# A helical minibinder against a Neiella methyltransferase

The target is the methylated-DNA--protein-cysteine methyltransferase of Neiella, or possibly one domain of it. The site spans two short helical stretches and neighboring loops, mixing nonpolar patches with polar and basic side chains. Every structure and outcome here is computed, and none has been measured.

Target sequence: MSQLHYHLFATPLGDMIAVTDALQPHSPLVRLEFEDSFRGDLSTASLAANHPVLTETENQVNEYFAATRTNFDLPLAPIGTPFQQSVWQVLRSISYGTSRSYSEQASQIGHPKAVRAVGAANGQNPIAIIIPCHRVIARNGKLTGYAGGLRRKQWLRDFEHC

Starting binder, 90 residues: DAEKEFELLEELFDIFEKFHENNGHISEEDREKVLELFRKMMELHGGDEKKVFKDIAYAILDYFFEEYGKEAYEALKELLAEVYEELFER

A model of the two together, with the target as the first chain:
Amino acid sequence: MSQLHYHLFATPLGDMIAVTDALQPHSPLVRLEFEDSFRGDLSTASLAANHPVLTETENQVNEYFAATRTNFDLPLAPIGTPFQQSVWQVLRSISYGTSRSYSEQASQIGHPKAVRAVGAANGQNPIAIIIPCHRVIARNGKLTGYAGGLRRKQWLRDFEHC
Amino acid sequence: DAEKEFELLEELFDIFEKFHENNGHISEEDREKVLELFRKMMELHGGDEKKVFKDIAYAILDYFFEEYGKEAYEALKELLAEVYEELFER
């Protein structure tokens, strides 16, 4: 059983939906996705626009788009398999405005041959922008999977000067 | 655990890329291996087997669409629908 709360807010790239899980300590953010490509399930979730974690998520995302924030300070608990979580954890170390290859990411998790599995896990990232899968590309510069679409991935990369 | 899941996923990717390279043809041996690998993934995750299957299938399908395009995605989606029927509707 979960106590999911959510909040929808506007960004320059479209509306986003942020979701917390009140059953976990500190009500961590478990999902942040663009509304038009949202993959979560809100059927049993409650709208809670003034929830402290959701309000702070919107504030920090607004600061990011205003170019006054490059790092996020929020409690996160992305929902996924242990493998997916290991992939997403490594993403969090990629600095604003820098890039990593899928091969480098696979090596960092100790499985240098797992490039395809890493690519799939990146595309399933439930916390867009804050877990920065837009900072990962193929070595040849090719953009691949992004939950919010490749147009948004390119925009974010240009915005950060990746 | 995470290392076993990674290994099962890479084996699935190997078979599906071979399927793609063979113009949508899969051998009986490879088809049986796909069934075995999905059963292992479902056992590893536990819980709702249909949800586990769908989550894995969508992750692989998303990767195939981005890497190989719409036609590859559609062909693999048809194969995965057959696998689903064999696992759950026999």

The binder's first helix lies across the target's Phe83, His111 and Ala114 to Ala120, and its Glu10, Asp14 and Glu17 form salt bridges with the target's Arg116. The second helix meets the target's Thr81, and the third reaches its Gln124. Each step mutates the parent, meaning the best design so far.

## Step 1: His45 to Glu

The binder's His45, in the second helix, rests against the target's Thr81. Mutation to Glu brings no appreciable predicted change, and the parent stays. Glu45 also leans on Thr81 without hydrogen bonding to it, so one modest contact seems to replace another.

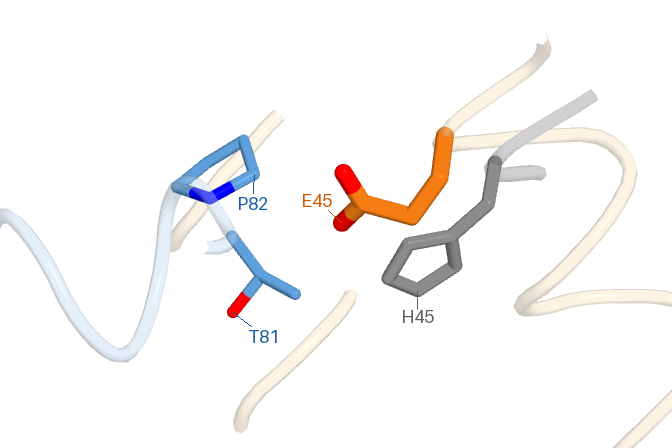
His45 to Glu beside the target's Thr81 and Pro82, with the old side chain gray, the new one orange and target residues blue. Each close-up shows one of several predicted models, with close polar atoms joined by dashes; the description keeps to bonds found in a majority of the models.

## Step 2: Phe13 to Ile

In the binder's first helix, Phe13 lies against the target's Arg116 and Ala120. Ile gives a large predicted loss and is discarded. The variant cannot be placed reliably on the target. A flat ring can cover an arginine side chain and reach a neighboring alanine, which the shorter, branched Ile probably cannot.

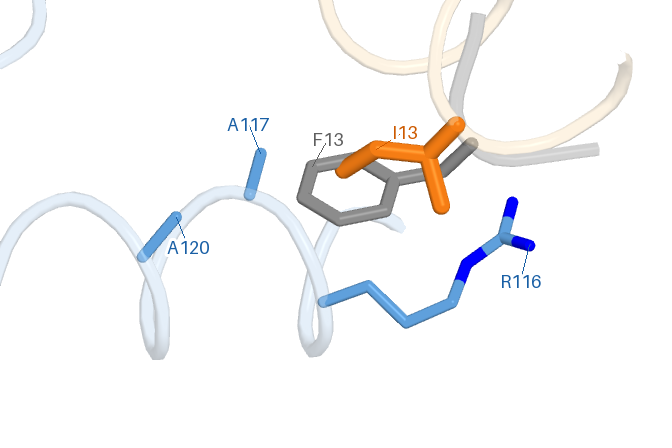
Phe13 to Ile, with the target's Arg116, Ala117 and Ala120.

## Step 3: Phe13 to Asp

The same binder ring, covering the target's Arg116 and Ala120, now becomes Asp. The predicted loss is again large, and Phe13 stays. No dependable pose emerges, although an acid might seem a natural partner for arginine. Since neither an aliphatic nor an acidic replacement serves, the ring's size and shape probably matter.

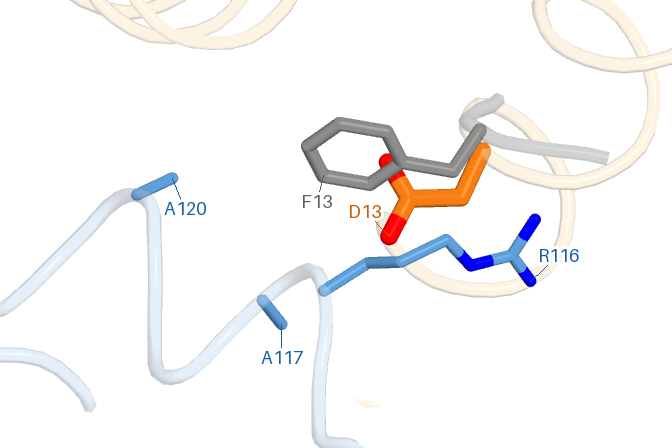
Phe13 to Asp, overlaid on the parent's pose, with the target's Arg116, Ala117 and Ala120.

## Step 4: Glu5 to Trp

Glu5, early in the binder's first helix, hydrogen bonds to the target's Thr81 and touches Phe83. A large predicted loss follows its mutation to Trp, which is dropped. The binding arrangement becomes uncertain, so the new contacts are unknown. The bulky indole may simply not fit here.

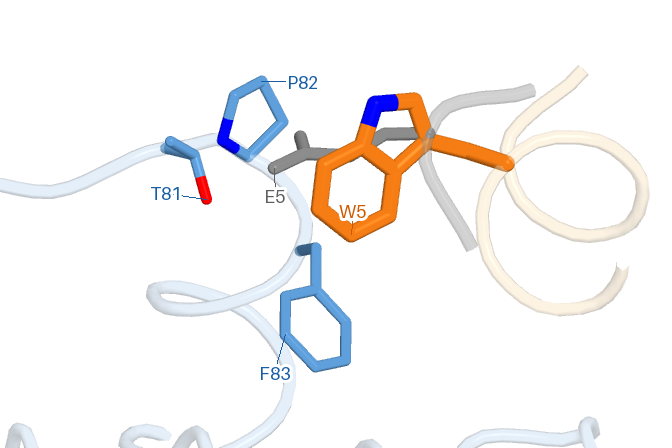
Glu5 to Trp near the target's Thr81, Pro82 and Phe83.

## Step 5: Asp62 to Gln

From the binder's third helix, Asp62 hydrogen bonds to the target's Gln124. With Gln in its place, predicted binding is essentially level, and the parent is retained. The longer side chain bonds instead to the backbone of the target's Tyr146, apparently an even trade.

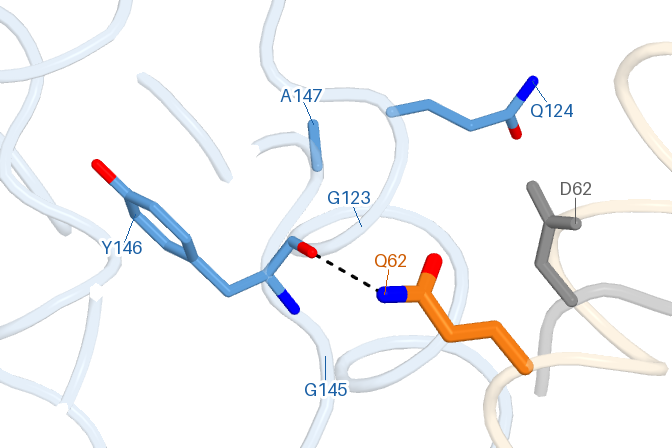
Asp62 to Gln, with the target's Gly123, Gln124, Gly145, Tyr146 and Ala147.

## Step 6: Glu5 to Val and Asp55 to Lys

The binder's Glu5 contacts the target's Thr81 and Phe83, while Asp55, in the third helix, has no lasting partner on the target. Together, Val5 and Lys55 yield a predicted gain, and this design becomes the parent.

Val5 sits against the target's Phe83, and Lys55 reaches Thr81. The binder's Phe6 also picks up the target's Val87, and its Glu10 adds contacts with the target's Lys113 and Arg116. A compact nonpolar group plausibly suits Phe83 where Trp was too large, but the contributions of the two mutations cannot be separated.

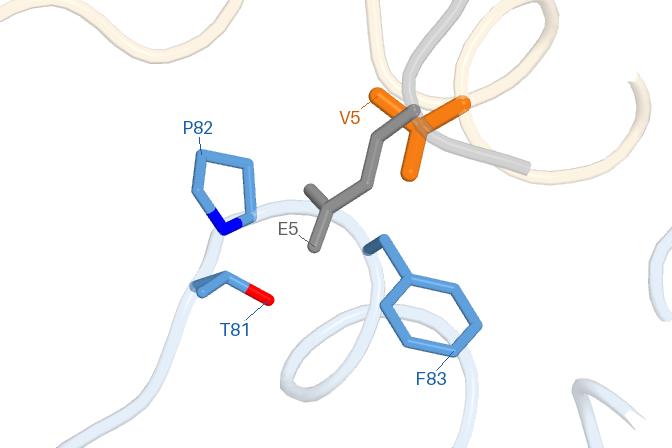
Glu5 to Val beside the target's Thr81, Pro82 and Phe83.

## Step 7: His45 to Glu

In the current parent, the binder's His45 touches the target's Thr81 and Pro82. This time Glu produces a large predicted gain and is carried forward.

Glu45 hydrogen bonds to the target's Thr81 and the backbone of Phe83, and nestles against both and Pro82. The binder's Phe6 now extends to the target's Val118. A carboxylate is well suited to accepting bonds from a hydroxyl and a backbone amide near the start of a helix. The contrast with step 1 suggests that step 6 prepared the site, perhaps by freeing Thr81 from the binder's Glu5 or by removing nearby negative charge.

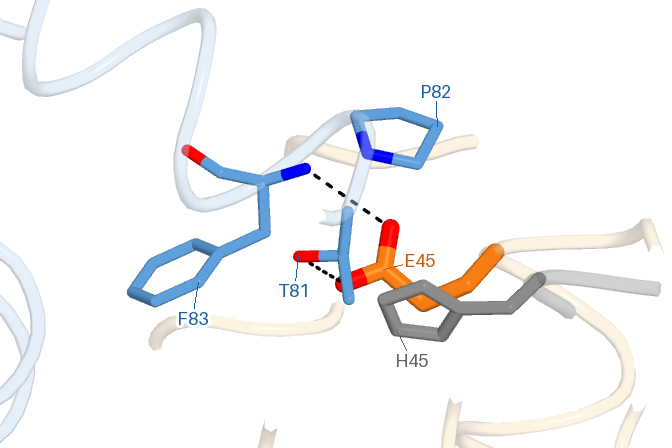
His45 to Glu, with the target's Thr81, Pro82 and Phe83.

## Step 8: Glu10 to Tyr and Glu45 to Ser

The binder's Glu10, in the first helix, forms a salt bridge with the target's Arg116 and hydrogen bonds to the backbone of Val115, Arg116 and Ala117. Its Glu45 engages the target's Thr81 to Phe83. Changing them to Tyr and Ser causes a large predicted loss, and neither is kept.

Tyr10 touches the target's Lys113 and retains a bond from its own backbone to Arg116, but the salt bridge and the bonds to the target's backbone disappear. Ser45 only grazes the target's Thr81 and Pro82. Both carboxylate networks vanish together, so either or both could be responsible.

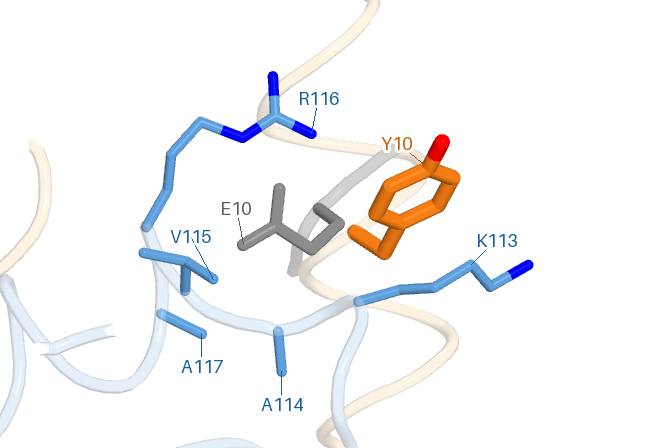
Glu10 to Tyr, with the target's Lys113, Ala114, Val115, Arg116 and Ala117.

## Step 9: Glu45 to Tyr

Here only the binder's Glu45, bonded to the target's Thr81 and Phe83 backbone, is mutated. The result is a large predicted loss, so Glu remains.

Tyr45 still covers the target's Thr81 to Phe83 and keeps the backbone bond, but lacks the one to Thr81. The binder's Phe6 loses the target's Val118, and a new salt bridge from the binder's Glu67 to the target's Lys142 evidently does not compensate. The position appears to need the carboxylate's charge or bonding geometry more than surface coverage.

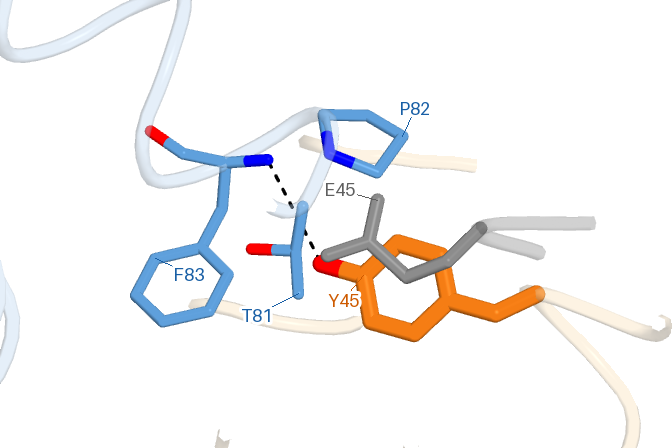
Glu45 to Tyr beside the target's Thr81, Pro82 and Phe83.

## Step 10: Met41 to Ile and Lys51 to Phe

Neither the binder's Met41, in the second helix, nor its Lys51, in the third, touches the target consistently. Mutating them to Ile and Phe gives a predicted gain, and both enter the parent.

Phe51 lies on the target's Ile79 and Gly80, and the binder's Val52 joins the target's Thr81. A few contacts lapse, and the binder's Lys55 approaches the target's like-charged Arg31. A ring covering a nonpolar stretch of loop is a plausible benefit. Ile41 stays off the interface but could affect the binder's own packing, so neither mutation earns sole credit.

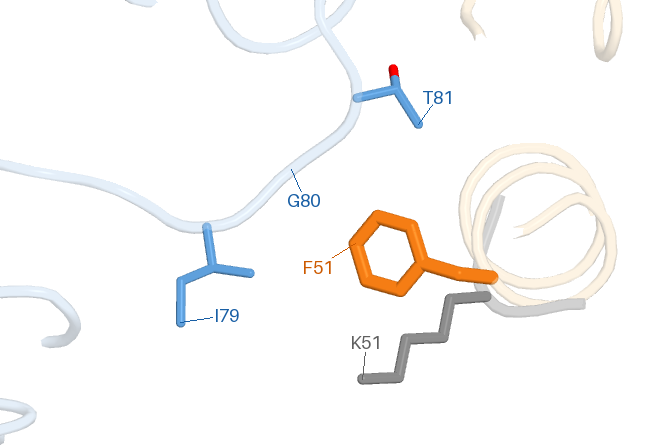
Lys51 to Phe, with the target's Ile79, Gly80 and Thr81.

## Step 11: Glu3 to Ala and Glu89 to Asp

Glu3, near the start of the binder's first helix, touches the target's His111 and bonds to it through its own backbone. The binder's Glu89, in the terminal loop, has no steady target contact. Ala3 with Asp89 leaves the prediction about where it was, and the pair is not adopted. Ala3 just brushes His111 and Asp89 remains uninvolved, suggesting that both positions are peripheral.

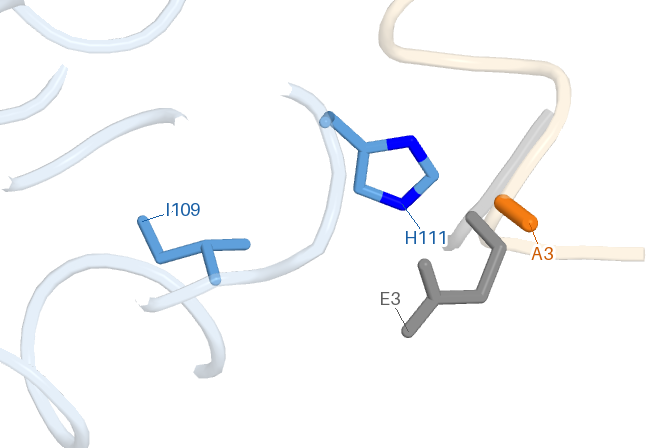
Glu3 to Ala near the target's Ile109 and His111.

## Step 12: Ala2 to Leu and Asp62 to Phe

In this parent the binder's Ala2 makes no regular target contact, while its Asp62 bonds to the target's Gln124. Leu2 and Phe62 bring neither a predicted gain nor a loss, and the parent stands.

Leu2 meets the target's Pro82 and Phe83, and Phe62 its Gly123, Gly145 and Ala147. The Gln124 bond goes, as does the contact of the binder's Phe6 with the target's Val118, perhaps offsetting the added packing.

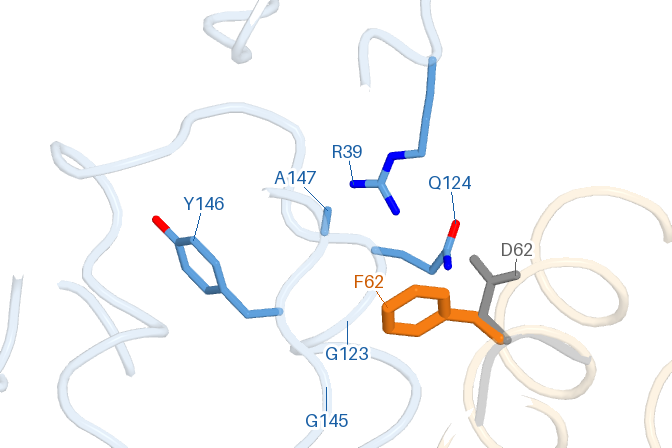
Asp62 to Phe, with the target's Arg39, Gly123, Gln124, Gly145, Tyr146 and Ala147.

## Step 13: Glu3 to Ala

The binder's Glu3, against the target's His111, is now mutated alone. Predicted binding hardly moves, and the parent is unchanged. Ala3 again only skims His111, so that contact probably contributes little.

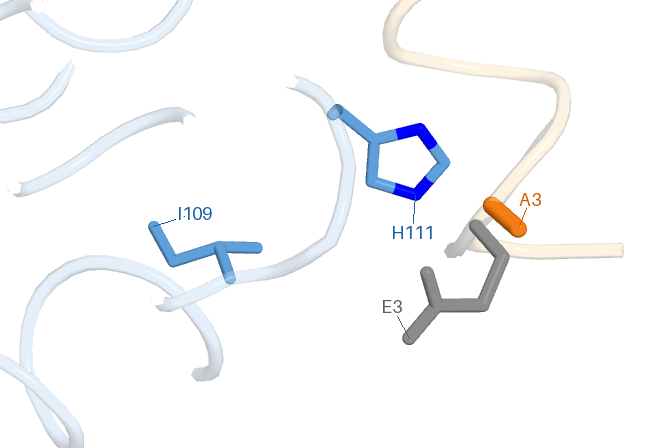
Glu3 to Ala, with the target's Ile109 and His111.

## Step 14: Asp62 to Phe

The binder's Asp62, partner of the target's Gln124, becomes Phe on its own. The prediction is again level, and Asp stays. The ring spreads over the target's Gly123 and Gly145 to Ala147. With Asp, Gln and Phe faring alike, this position seems tolerant of quite different chemistry.

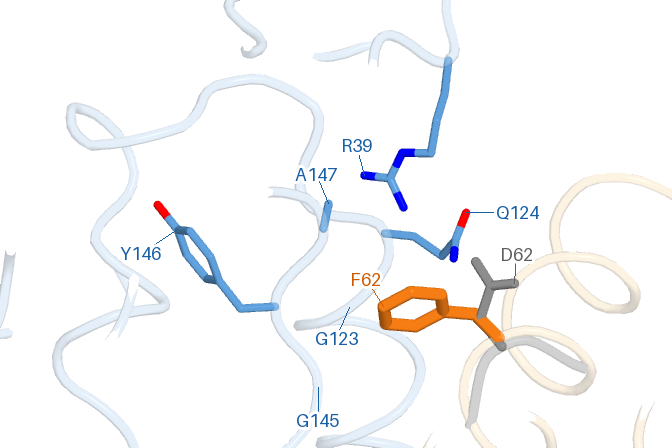
Asp62 to Phe among the target's Arg39, Gly123, Gln124, Gly145, Tyr146 and Ala147.

## Step 15: Ala2 to Leu and Glu66 to Ser

The binder's Ala2 lacks a steady partner, and its Glu66, in the third helix, scarcely reaches the target's Gly145. Leu2 with Ser66 makes no clear predicted difference and is set aside.

Leu2 contacts the target's Pro82 and Phe83, and Ser66 bonds to the backbone of its Gly145. As in step 12, the binder's Phe6 loses the target's Val118, hinting that Leu2 trades one contact for another.

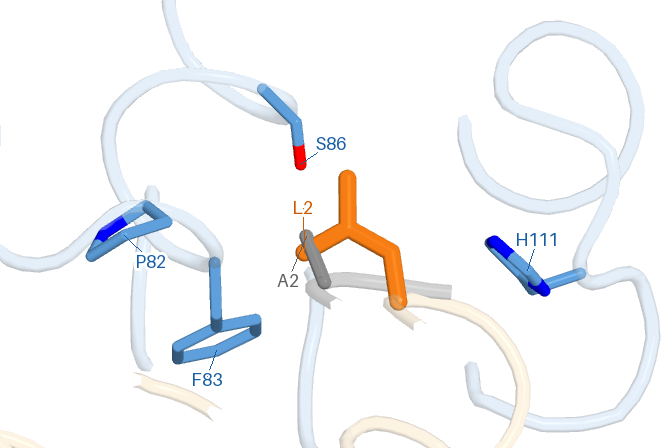
Ala2 to Leu, with the target's Pro82, Phe83, Ser86 and His111.

## The resulting design

The best design comes from step 10 and carries Glu5 to Val, Met41 to Ile, His45 to Glu, Lys51 to Phe and Asp55 to Lys. It shows a large predicted gain over the start, with a confidently modelled interface.

Final sequence: DAEKVFELLEELFDIFEKFHENNGHISEEDREKVLELFRKIMELEGGDEKFVFKKIAYAILDYFFEEYGKEAYEALKELLAEVYEELFER

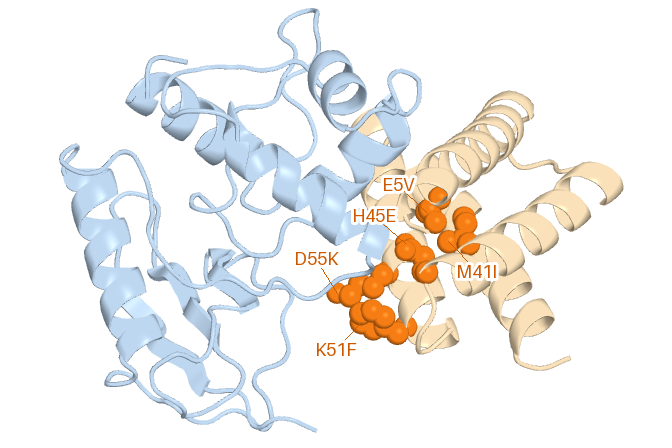
The final complex, with the target pale blue, the binder pale orange and side chains that differ from the start as orange spheres.

## What this target wants

The predictions favor a nonpolar face on the binder's first helix, with Val5, Phe6 and Leu9 around the target's Phe83 and an aromatic ring at position 13 over the target's Arg116 and Ala120. They also favor glutamate at binder position 45, bonded to the target's Thr81 and Phe83 backbone, though its benefit appears only with Val5 and Lys55 present. The binder's Glu10 forms a similar network at the target's Val115 to Ala117, with Asp14 and Glu17 also pairing with Arg116, but none of these acids is tested alone. A ring at binder position 51, over the target's Ile79 and Gly80, is favored in company with Ile41.

In the binder, the predictions argue against Trp at 5, Ile or Asp at 13, Tyr at 45, and the combination of Tyr10 with Ser45. The mutations tried at positions 2, 3, 62, 66 and 89 make little predicted difference, even when they add contacts.